# An antibody Fv against a DUF5678 protein from Tannerella serpentiformis

The target, a DUF5678 domain-containing protein or one domain of it: MRNRNIVEIRVAIRQYKNYWWACLFGKPDIEVTGPTEENVKSQIRDHLYEQQSLGQYPPKAVFEIMYVYRPPRLNH

The starting Fv: VH: EVQLVQSGAEVKKPGESLKISCKGSGYKITFYTISWVRQMPGKGLEWMGFISPNNGFTNYAPSFQGQVTISADKSISTAYLQWSSLKASDTAMYYCARIEVYKEQVTLYSWGQGTLVTVSS VL: DIQMTQSPSSLSASVGDRVTITCRASQSIDDFLAWYQQKPGKAPKLLIYAASGLASGVPSRFSGSGSGTDFTLTISSLQPEDFATYYCQQSDDSYYTFGQGTKVEIK

The two are predicted to dock like this:
Amino acid sequence: MRNRNIVEIRVAIRQYKNYWWACLFGKPDIEVTGPTEENVKSQIRDHLYEQQSLGQYPPKAVFEIMYVYRPPRLNH
Amino acid sequence: EVQLVQSGAEVKKPGESLKISCKGSGYKITFYTISWVRQMPGKGLEWMGFISPNNGFTNYAPSFQGQVTISADKSISTAYLQWSSLKASDTAMYYCARIEVYKEQVTLYSWGQGTLVTVSS
Amino acid sequence: DIQMTQSPSSLSASVGDRVTITCRASQSIDDFLAWYQQKPGKAPKLLIYAASGLASGVPSRFSGSGSGTDFTLTISSLQPEDFATYYCQQSDDSYYTFGQGTKVEIK
């Protein structure tokens, strides 16, 4: 068990009528939009791996991503 | 500092094509959507749509769907607004704007200087 | 589609006046409402986010209130640099609709 390598990441995620939105808050914030929930989650993971490759996170870090679902904005 | 620099003013005739640009600097363009906003002479602001330059995903206001094309080239940090056939009613100032997230809501915080498009015969 | 209606379309005021501009959404948008200031020939500037949050660098004489369908932008003591056009914008649905604008002119 290697819990010392886990980096906890919180990401706000919301469904709109025409798209999904997710935001990783930081310096800088990273906002993504896409047609599906999995699309925006995949974009978040890709950004985290890119940041890791650039030295923003330890090279052996394992990301534990908690998506915090906000109320959807589907009403008209 | 975040900057959005738009291409210069255009004078065109009806039926001509046009592609205007919005180049971002001071941030990574793949981290944020870019919106385009129209302002006709003496009129208010109209949100046209946005693009996510990371994956090319676009979302248009209904009145602009099929009327313009929003695109981006993330390799040069640039978003585009394009017409295949201009009309006189396309005469307007066009702004690009980058989002900022406040209280988990999108706002248009960083704006380009605008591109004036004049379409007349 | 959510329609945003501002009132009044224009107003005349003197330096030092309290100015109130309203914005009504055609359906509830909770607090997904921003206010912008625009001066002639310039890009808009964000003033208020989330109905009542003051954007960075914006003077404290500006304030926003409201939730649901009815929103208010208030300038507590109008200054010479505040003569401009003001826009509300909703961000609740998939389309970021602006109000038609309110022009504040010198009396």
């Amino acid at each position: 068990m290697r819990n010392r390598n886990i980096v906890e990441i919180r990401v706000a995620i919301r469904q709109y009528k025409n798209y999904w939105w997710a935001c990783l808050f930081g310096k800088p914030d990273i906002e993504v939009t896409g047609p599906t929930e999995e699309n925006v989650k995949s974009q978040i993971r890709d950004h985290l791996y890119e940041q890791q490759s650039l030295g923003q996170y330890p090279p052996k870090a394992v990301f534990e991503i908690m998506y915090v679902y906000r109320p959807p904005r589907l009403n008209h | 500092e975040v900057q959005l620099v738009q291409s210069g003013a255009e004078v065109k005739k009806p039926g001509e094509s046009l592609k205007i640009s919005c180049k971002g600097s001071g941030y990574k363009i793949t981290f944020y959507t870019i919106s385009w906003v129209r302002q006709m002479p003496g009129k208010g602001l109209e949100w046209m749509g946005f693009i996510s330059p990371n994956n090319g995903f676009t979302n248009y206001a209904p009145s602009f769907q099929g009327q313009v094309t929003i695109s981006a080239d993330k390799s040069i940090s640039t978003a585009y607004l394009q017409w295949s056939s201009l009309k006189a009613s396309d005469t307007a100032m066009y702004y690009c704007a980058r989002i900022e997230v406040y209280k988990e809501q999108v706002t248009l915080y960083s704006w380009g200087q605008g591109t004036l498009v004049t379409v007349s015969s | 589609d959510i329609q945003m209606t501002q009132s009044p379309s224009s107003l005349s005021a003197s330096v030092g006046d309290r100015v109130t501009i309203t914005c009504r959404a055609s359906q509830s948008i909770d607090d997904f409402l921003a206010w912008y200031q625009q001066k002639p020939g310039k890009a808009p500037k964000l003033l208020i986010y989330a109905a009542s949050g003051l954007a960075s660098g914006v003077p404290s004489r500006f304030s926003g209130s409201g939730s649901g369908t009815d929103f208010t932008l208030t300038i507590s003591s109008l200054q010479p640099e505040d003569f401009a056009t003001y826009y509300c914008q909703q961000s609740d649905d998939s389309y970021y609709t602006f109000g038609q604008g309110t022009k504040v002119e010198i009396k």

The site spans a sheet face bearing Tyr19, Trp21, Glu31 and Thr33, a helix bearing Gln43, His47 and Glu50, and a basic tail with Arg70 and Arg73. Antibody residues are marked HC (heavy chain) or LC (light chain) and numbered sequentially along each chain; unmarked residues belong to the target. All structures and effects come from comparing computed models, not from measurement.

Each mutant is compared with the working design, the best so far, and its replacements are dropped unless stated otherwise.

1. HC Glu104→Arg + LC Asp93→Glu. HC Glu104, in CDR-H3, forms a salt bridge with Arg70 and packs against Ala12 and Phe25; LC Asp93 grazes Tyr16 and Tyr19. The mutant scores far below the start, and no reliable pose emerges. Placing arginine beside Arg70 plausibly turns attraction into repulsion.

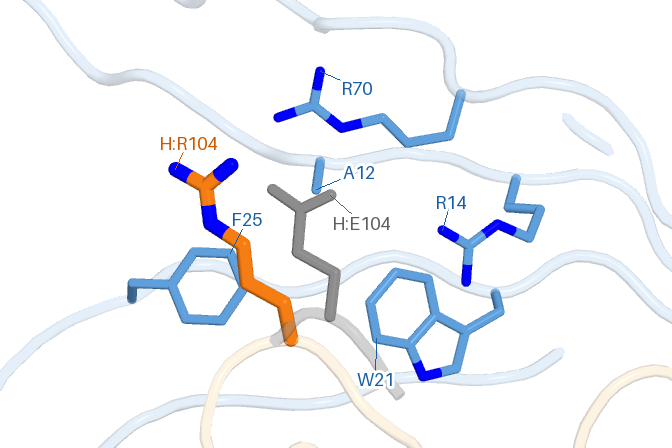
HC Glu104→Arg overlaid on the starting pose near Arg14 and Arg70, with the old side chain gray, the new orange and target residues blue. These views use one predicted model apiece and draw its polar contacts as dashes; the text follows the consensus of the predictions, so the two can differ.

2. HC Phe31→Tyr + LC Tyr96→Phe. HC Phe31, in CDR-H1, lies against Pro28, Ile30 and His47, its backbone bonded to that of Glu31; LC Tyr96 hydrogen-bonds to Tyr19. Computed binding goes up, and this becomes the working design. HC Tyr31 keeps those contacts, while LC Phe96 only brushes Tyr19. The contacts do not clearly explain the gain.

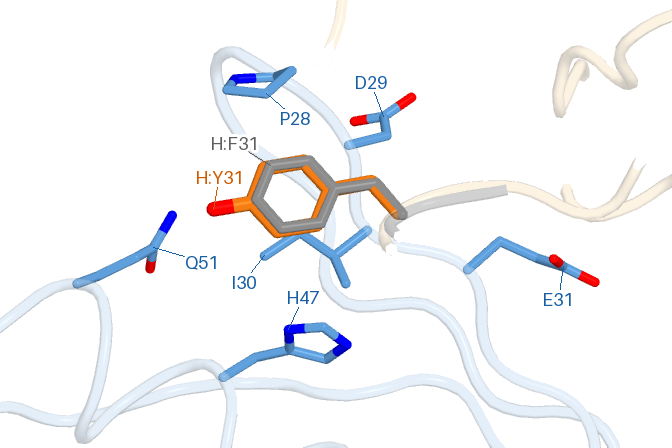
HC Phe31→Tyr with Pro28, Ile30, His47 and Gln51.

3. HC Ile99→His + HC Val101→Thr. Both CDR-H3 residues pack against Glu31, and HC Val101 also meets Trp21, Cys23 and Phe25. The mutant is predicted to bind more tightly, so both replacements stay. HC His99 only grazes Glu31, and HC Thr101 retains Trp21 and Phe25. Polar side chains may be better neighbors for the Glu31 carboxylate.

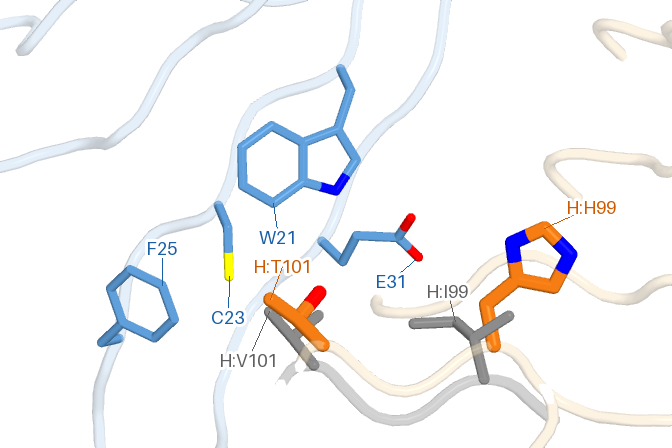
HC Val101→Thr and HC Ile99→His with Trp21, Phe25 and Glu31.

4. HC Tyr31→Phe + HC Glu104→Leu + LC Asp92→Ser. HC Tyr31 now hydrogen-bonds to Gln51, and the acids pair with Arg70 and Arg73, respectively. Predicted affinity decreases sharply. All these side-chain bonds vanish, although HC Leu104 still packs against Phe25 and Arg70. Lost charge pairing is a likely cause.

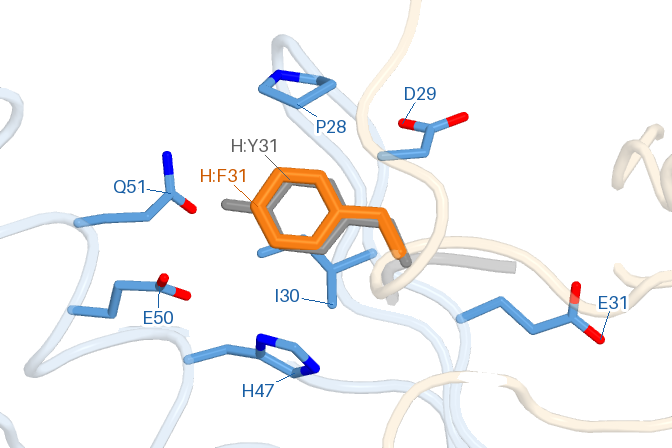
HC Tyr31→Phe with Pro28, His47 and Gln51.

5. HC Ser52→Gly + HC Asn54→Arg + LC Tyr95→Pro. HC Ser52 skims Thr33 and Gln43, HC Asn54 hydrogen-bonds to Gln43, and LC Tyr95 to Asn18. Computed binding goes down steeply. HC Arg54 gains bonds to His47 and Glu50, but LC Pro95 loses touch and several CDR-H1 hydrogen bonds disappear. Glycine and proline may disturb the loops by more than a new salt bridge repays.

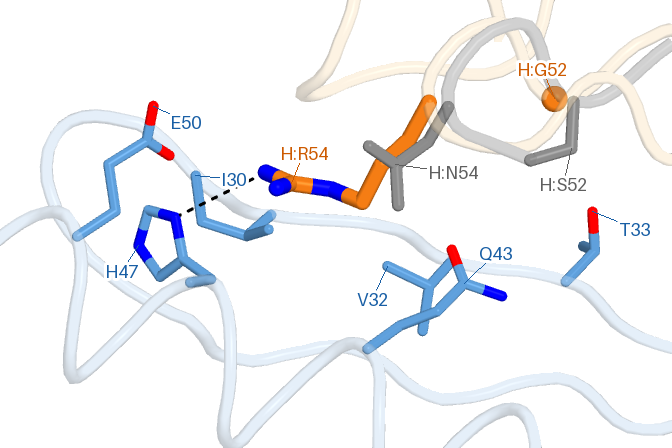
HC Asn54→Arg and HC Ser52→Gly with Gln43, His47 and Glu50.

6. HC Tyr32→Gln + LC Ser94→Thr. HC Tyr32 bonds to the backbone of Asp29, and LC Ser94 to that of Lys17 and Asn18. The pair is predicted to be harmful. HC Gln32 preserves its bond, whereas LC Thr94 merely packs against Asn18 and Tyr19. Its added methyl may obstruct the backbone bonds, though HC Tyr31 also loses Pro28 and Gln51.

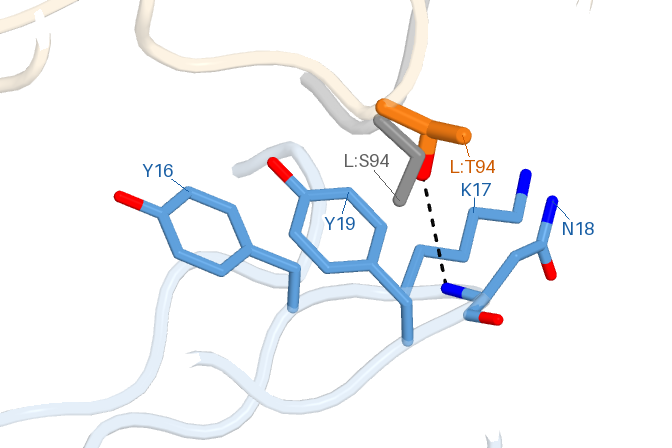
LC Ser94→Thr with Lys17, Asn18 and Tyr19.

7. HC Lys28→Thr + HC Phe57→His. HC Lys28 pairs with Glu50; HC Phe57, in CDR-H2, covers Tyr19 and Thr33 through Pro35. This mutant scores far below the working design. HC His57 keeps the packing and adds a bond to Thr33, but HC Thr28 makes no lasting contact. The missing salt bridge is one suspect, a more polar ring over this patch another.

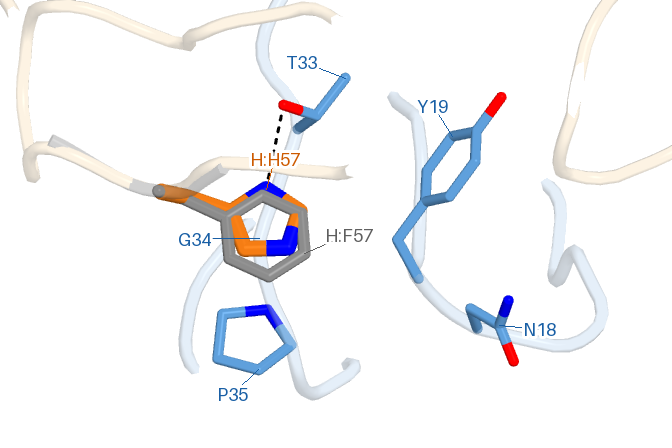
HC Phe57→His with Tyr19, Thr33, Gly34 and Pro35.

8. HC Tyr31→Gln + LC Ile29→Tyr. HC Tyr31 spans Pro28, Ile30, His47 and Gln51, while LC Ile29 just reaches Arg73. Binding is predicted to be much weaker. HC Gln31 gives up Pro28 and Gln51, and LC Tyr29 adds little as neighboring LC contacts with His76 fade. A flexible amide probably fills the space less well than a ring.

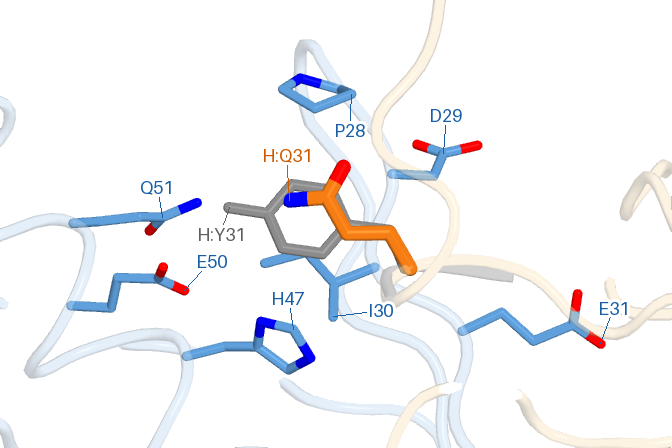
HC Tyr31→Gln with Pro28, Ile30, His47 and Gln51.

9. HC Asn54→Leu + HC Asn59→Thr. HC Asn54 hydrogen-bonds to Gln43; HC Asn59 lightly touches Asn18 and Tyr19. Predicted affinity decreases greatly. HC Leu54 packs against Gln43 and His47 but cannot supply the bond, and HC Thr59 remains peripheral. As in mutant 5, this suggests that Gln43 prefers a small polar partner.

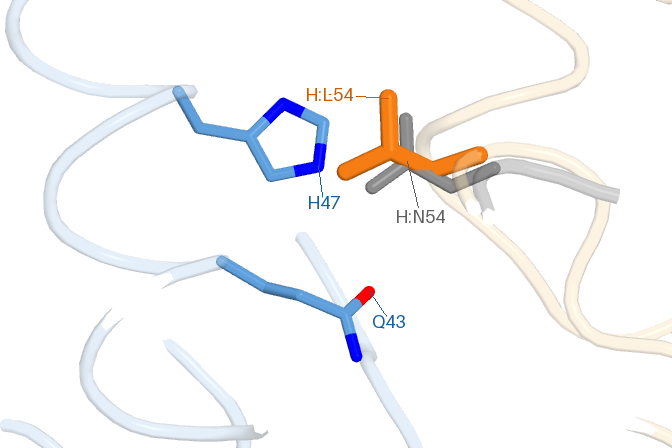
HC Asn54→Leu with Gln43 and His47.

10. HC Thr33→Leu + HC Phe57→Leu + HC Tyr102→Phe. HC Thr33 hydrogen-bonds to Glu31 and Thr33, HC Phe57 covers the Tyr19 patch, and HC Tyr102 has no stable contact. Predicted affinity increases, and all three are carried forward. HC Leu33 packs against Glu31, HC Leu57 keeps its patch except Pro35, and HC Phe102 stays clear. HC Asn55 trades Asn39 for the Thr33 backbone. The leucines may seat the Fv better on the sheet, but no replacement can be credited alone.

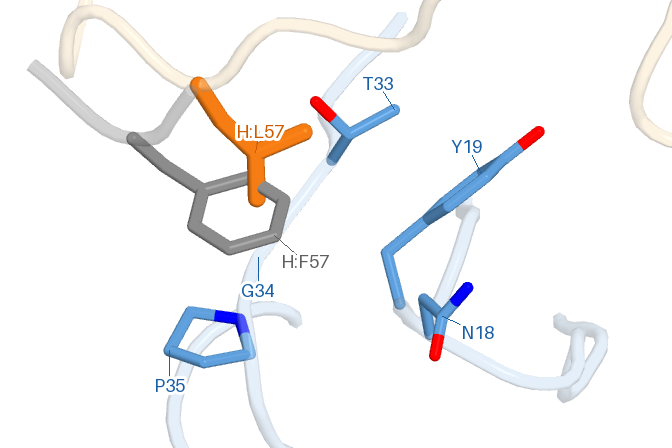
HC Phe57→Leu with Tyr19, Thr33, Gly34 and Pro35.

11. HC Leu33→Thr + HC Leu57→Phe + HC Thr101→Val. The leucines rest on Glu31 and the Tyr19 patch; HC Thr101 now touches Cys23 and hydrogen-bonds to Asp29. With these reversions, computed binding goes down. HC Thr33 bonds to Glu31 again and HC Phe57 regains Pro35, but HC Val101 cannot bond to Asp29. That loss may contribute, as may the removal of the leucines.

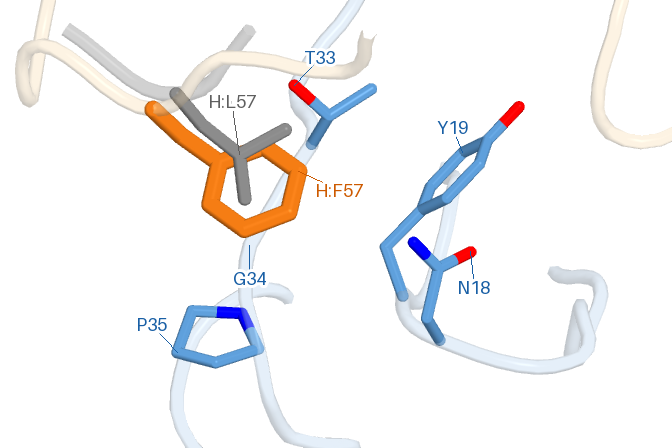
HC Leu57→Phe with Tyr19, Thr33 and Pro35.

12. HC Tyr31→Asp + HC His99→Ala + LC Phe32→Val. HC Tyr31 packs between Pro28 and the helix, HC His99 now hydrogen-bonds to Glu31, and LC Phe32 leans on Arg70. The mutant scores far below the working design, with no trustworthy placement. Shrinking all three side chains probably strips support across the interface.

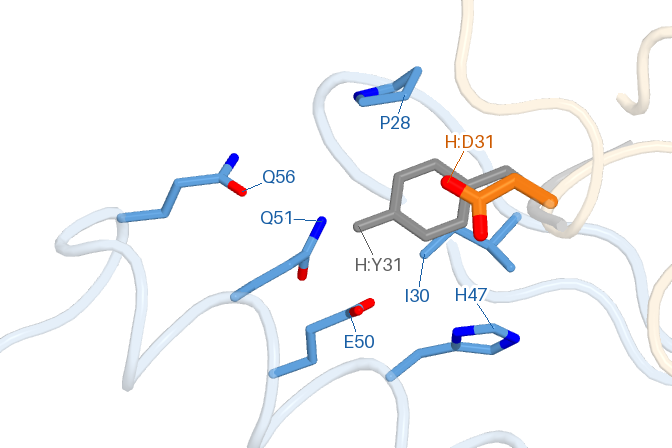
HC Tyr31→Asp overlaid on the working design's pose, with Pro28, Ile30, His47 and Glu50.

13. LC Ser91→Thr + LC Asp93→Arg. In CDR-L3, LC Ser91 grazes Tyr16 and LC Asp93 hydrogen-bonds to His76. The pair is predicted to be harmless, with no clear gain. LC Thr91 still grazes Tyr16, and LC Arg93 packs against His76 and Arg73 despite the like charge. A new salt bridge from LC Asp30 to Arg73 may compensate.

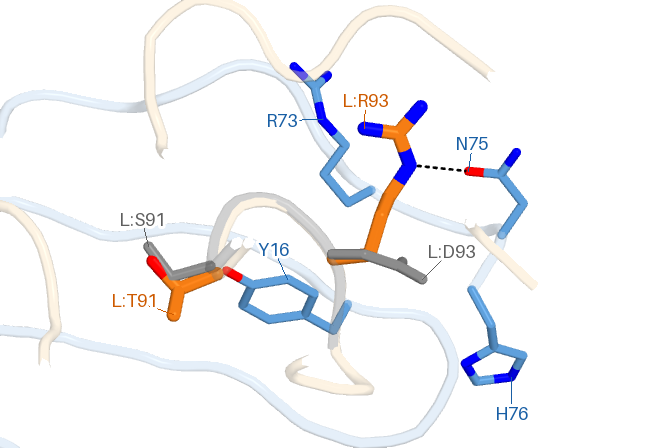
LC Asp93→Arg and LC Ser91→Thr with Tyr16, Arg73 and His76.

14. HC Leu33→Thr + LC Ser94→Asp. HC Leu33 packs against Glu31; LC Ser94 now touches Tyr16 and Tyr19 and bonds to His76. The mutant is predicted to bind far more weakly. HC Thr33 bonds to Glu31 and Thr33, and LC Asp94 to Lys17 and Asn18, yet HC Tyr31 loses Pro28 and its backbone bond to Glu31. The new bonds seem to come at the expense of CDR-H1's fit.

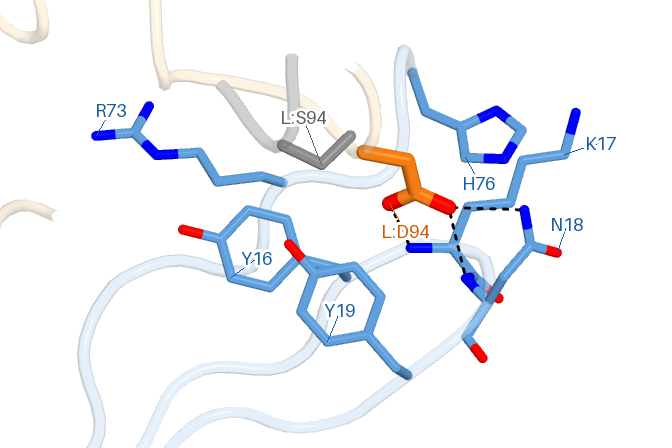
LC Ser94→Asp with Lys17, Asn18, Tyr19 and His76.

15. HC Leu33→Tyr + HC Glu104→Ser. HC Leu33 sits on Glu31, and HC Glu104 now forms its salt bridge with Arg10. Computed binding goes down heavily, leaving the pose uncertain. Tyrosine may crowd the sheet, while serine offers the arginines no opposite charge.

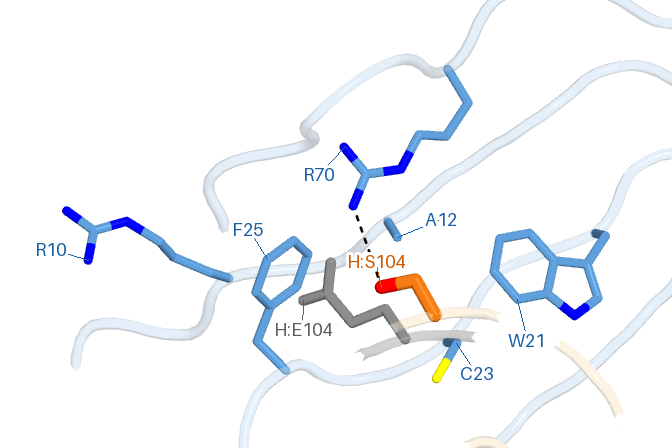
HC Glu104→Ser with Arg10, Ala12 and Arg70.

16. HC Leu33→Phe + LC Asp93→Leu. The original residues contact Glu31 and His76, respectively. The combination is predicted to be very harmful. HC Phe33 spreads over Glu31, Val32 and Thr33, LC Leu93 shifts to Arg73, and HC Asn54 loses Gln43. Since mutant 13 tolerates losing LC Asp93, the bulky ring is the likelier cause.

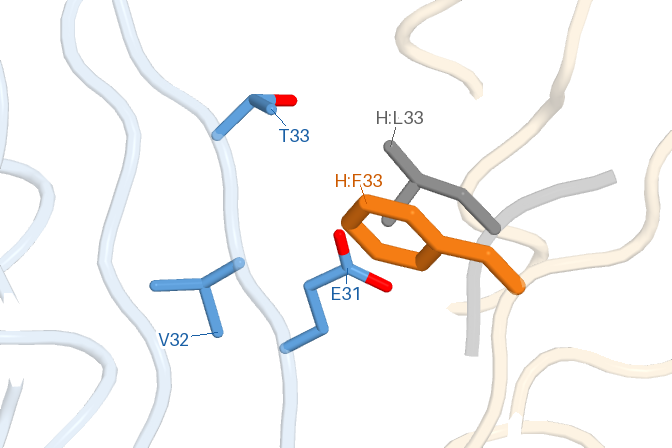
HC Leu33→Phe with Glu31, Val32 and Thr33.

17. HC Leu33→Tyr + HC His99→Arg + LC Ile29→Glu. Both HC residues contact Glu31, and LC Ile29 skims Arg73. Predicted affinity decreases drastically, and the model finds no convincing complex. Although arginine could pair with Glu31, two enlarged side chains may overfill this spot, and LC Glu29 may unsettle its own loop.

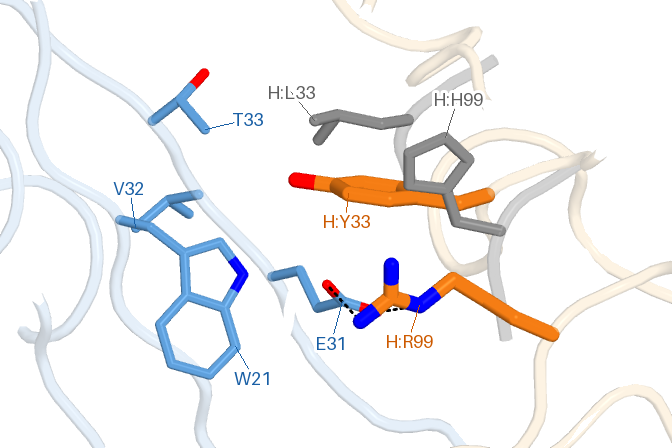
HC Leu33→Tyr and HC His99→Arg with Trp21, Glu31 and Thr33.

18. HC Thr101→Phe + LC Ser28→Phe. HC Thr101 meets Cys23 and Asp29; LC Ser28 bonds to Arg73 through its backbone. Computed binding is essentially unchanged, so the working design stands. HC Phe101 covers Trp21, Cys23, Phe25, Asp29 and Glu31, perhaps offsetting its lost hydrogen bond with packing. LC Phe28 keeps the backbone bond, which needs no particular side chain.

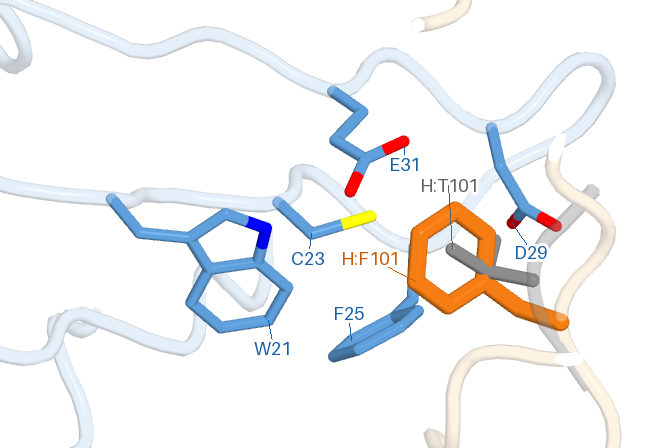
HC Thr101→Phe with Trp21, Cys23, Phe25 and Asp29.

The best design is mutant 10, which accumulates HC Tyr31, Leu33, Leu57, His99, Thr101 and Phe102, plus LC Phe96. It has a confidently modelled interface and is predicted to bind far more tightly than the start.

Its sequence: VH: EVQLVQSGAEVKKPGESLKISCKGSGYKITYYLISWVRQMPGKGLEWMGFISPNNGLTNYAPSFQGQVTISADKSISTAYLQWSSLKASDTAMYYCARHETFKEQVTLYSWGQGTLVTVSS VL: DIQMTQSPSSLSASVGDRVTITCRASQSIDDFLAWYQQKPGKAPKLLIYAASGLASGVPSRFSGSGSGTDFTLTISSLQPEDFATYYCQQSDDSYFTFGQGTKVEIK

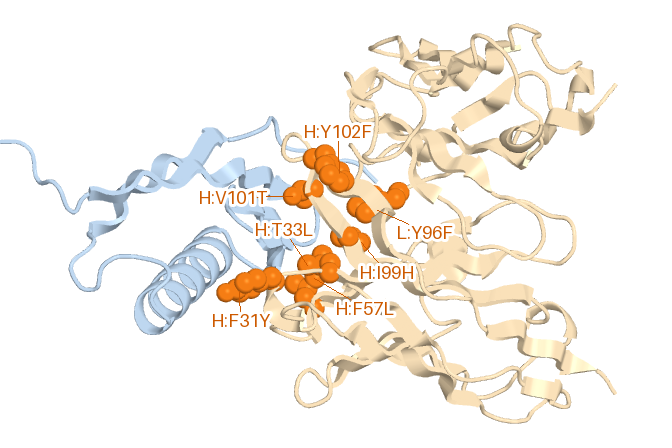
The final complex, with the target pale blue, the Fv pale orange and side chains that differ from the start as orange spheres.

Because the replacements come in groups, what this target wants at any single position remains an inference. On the sheet, the predictions favor medium-sized hydrophobic residues, HC Leu33 against Glu31 and HC Leu57 over Tyr19, with HC His99 bonding to Glu31. Toward the helix, they favor the ring of HC Tyr31 between Pro28 and His47, a small amide at HC Asn54 for Gln43, and positive HC Lys28 for Glu50. The target's arginines appear to call for acids: HC Glu104 near Arg10 and Arg70, and LC Asp92 between Arg14 and Arg73.

HC 101, LC 28, LC 91 and LC 93 seem to allow some variation. The predictions argue against aromatic bulk at HC 33, removing the ring at HC 31, replacing the small LC Ser94, and neutralizing or reversing the charges at HC 28, HC 104 and LC 92.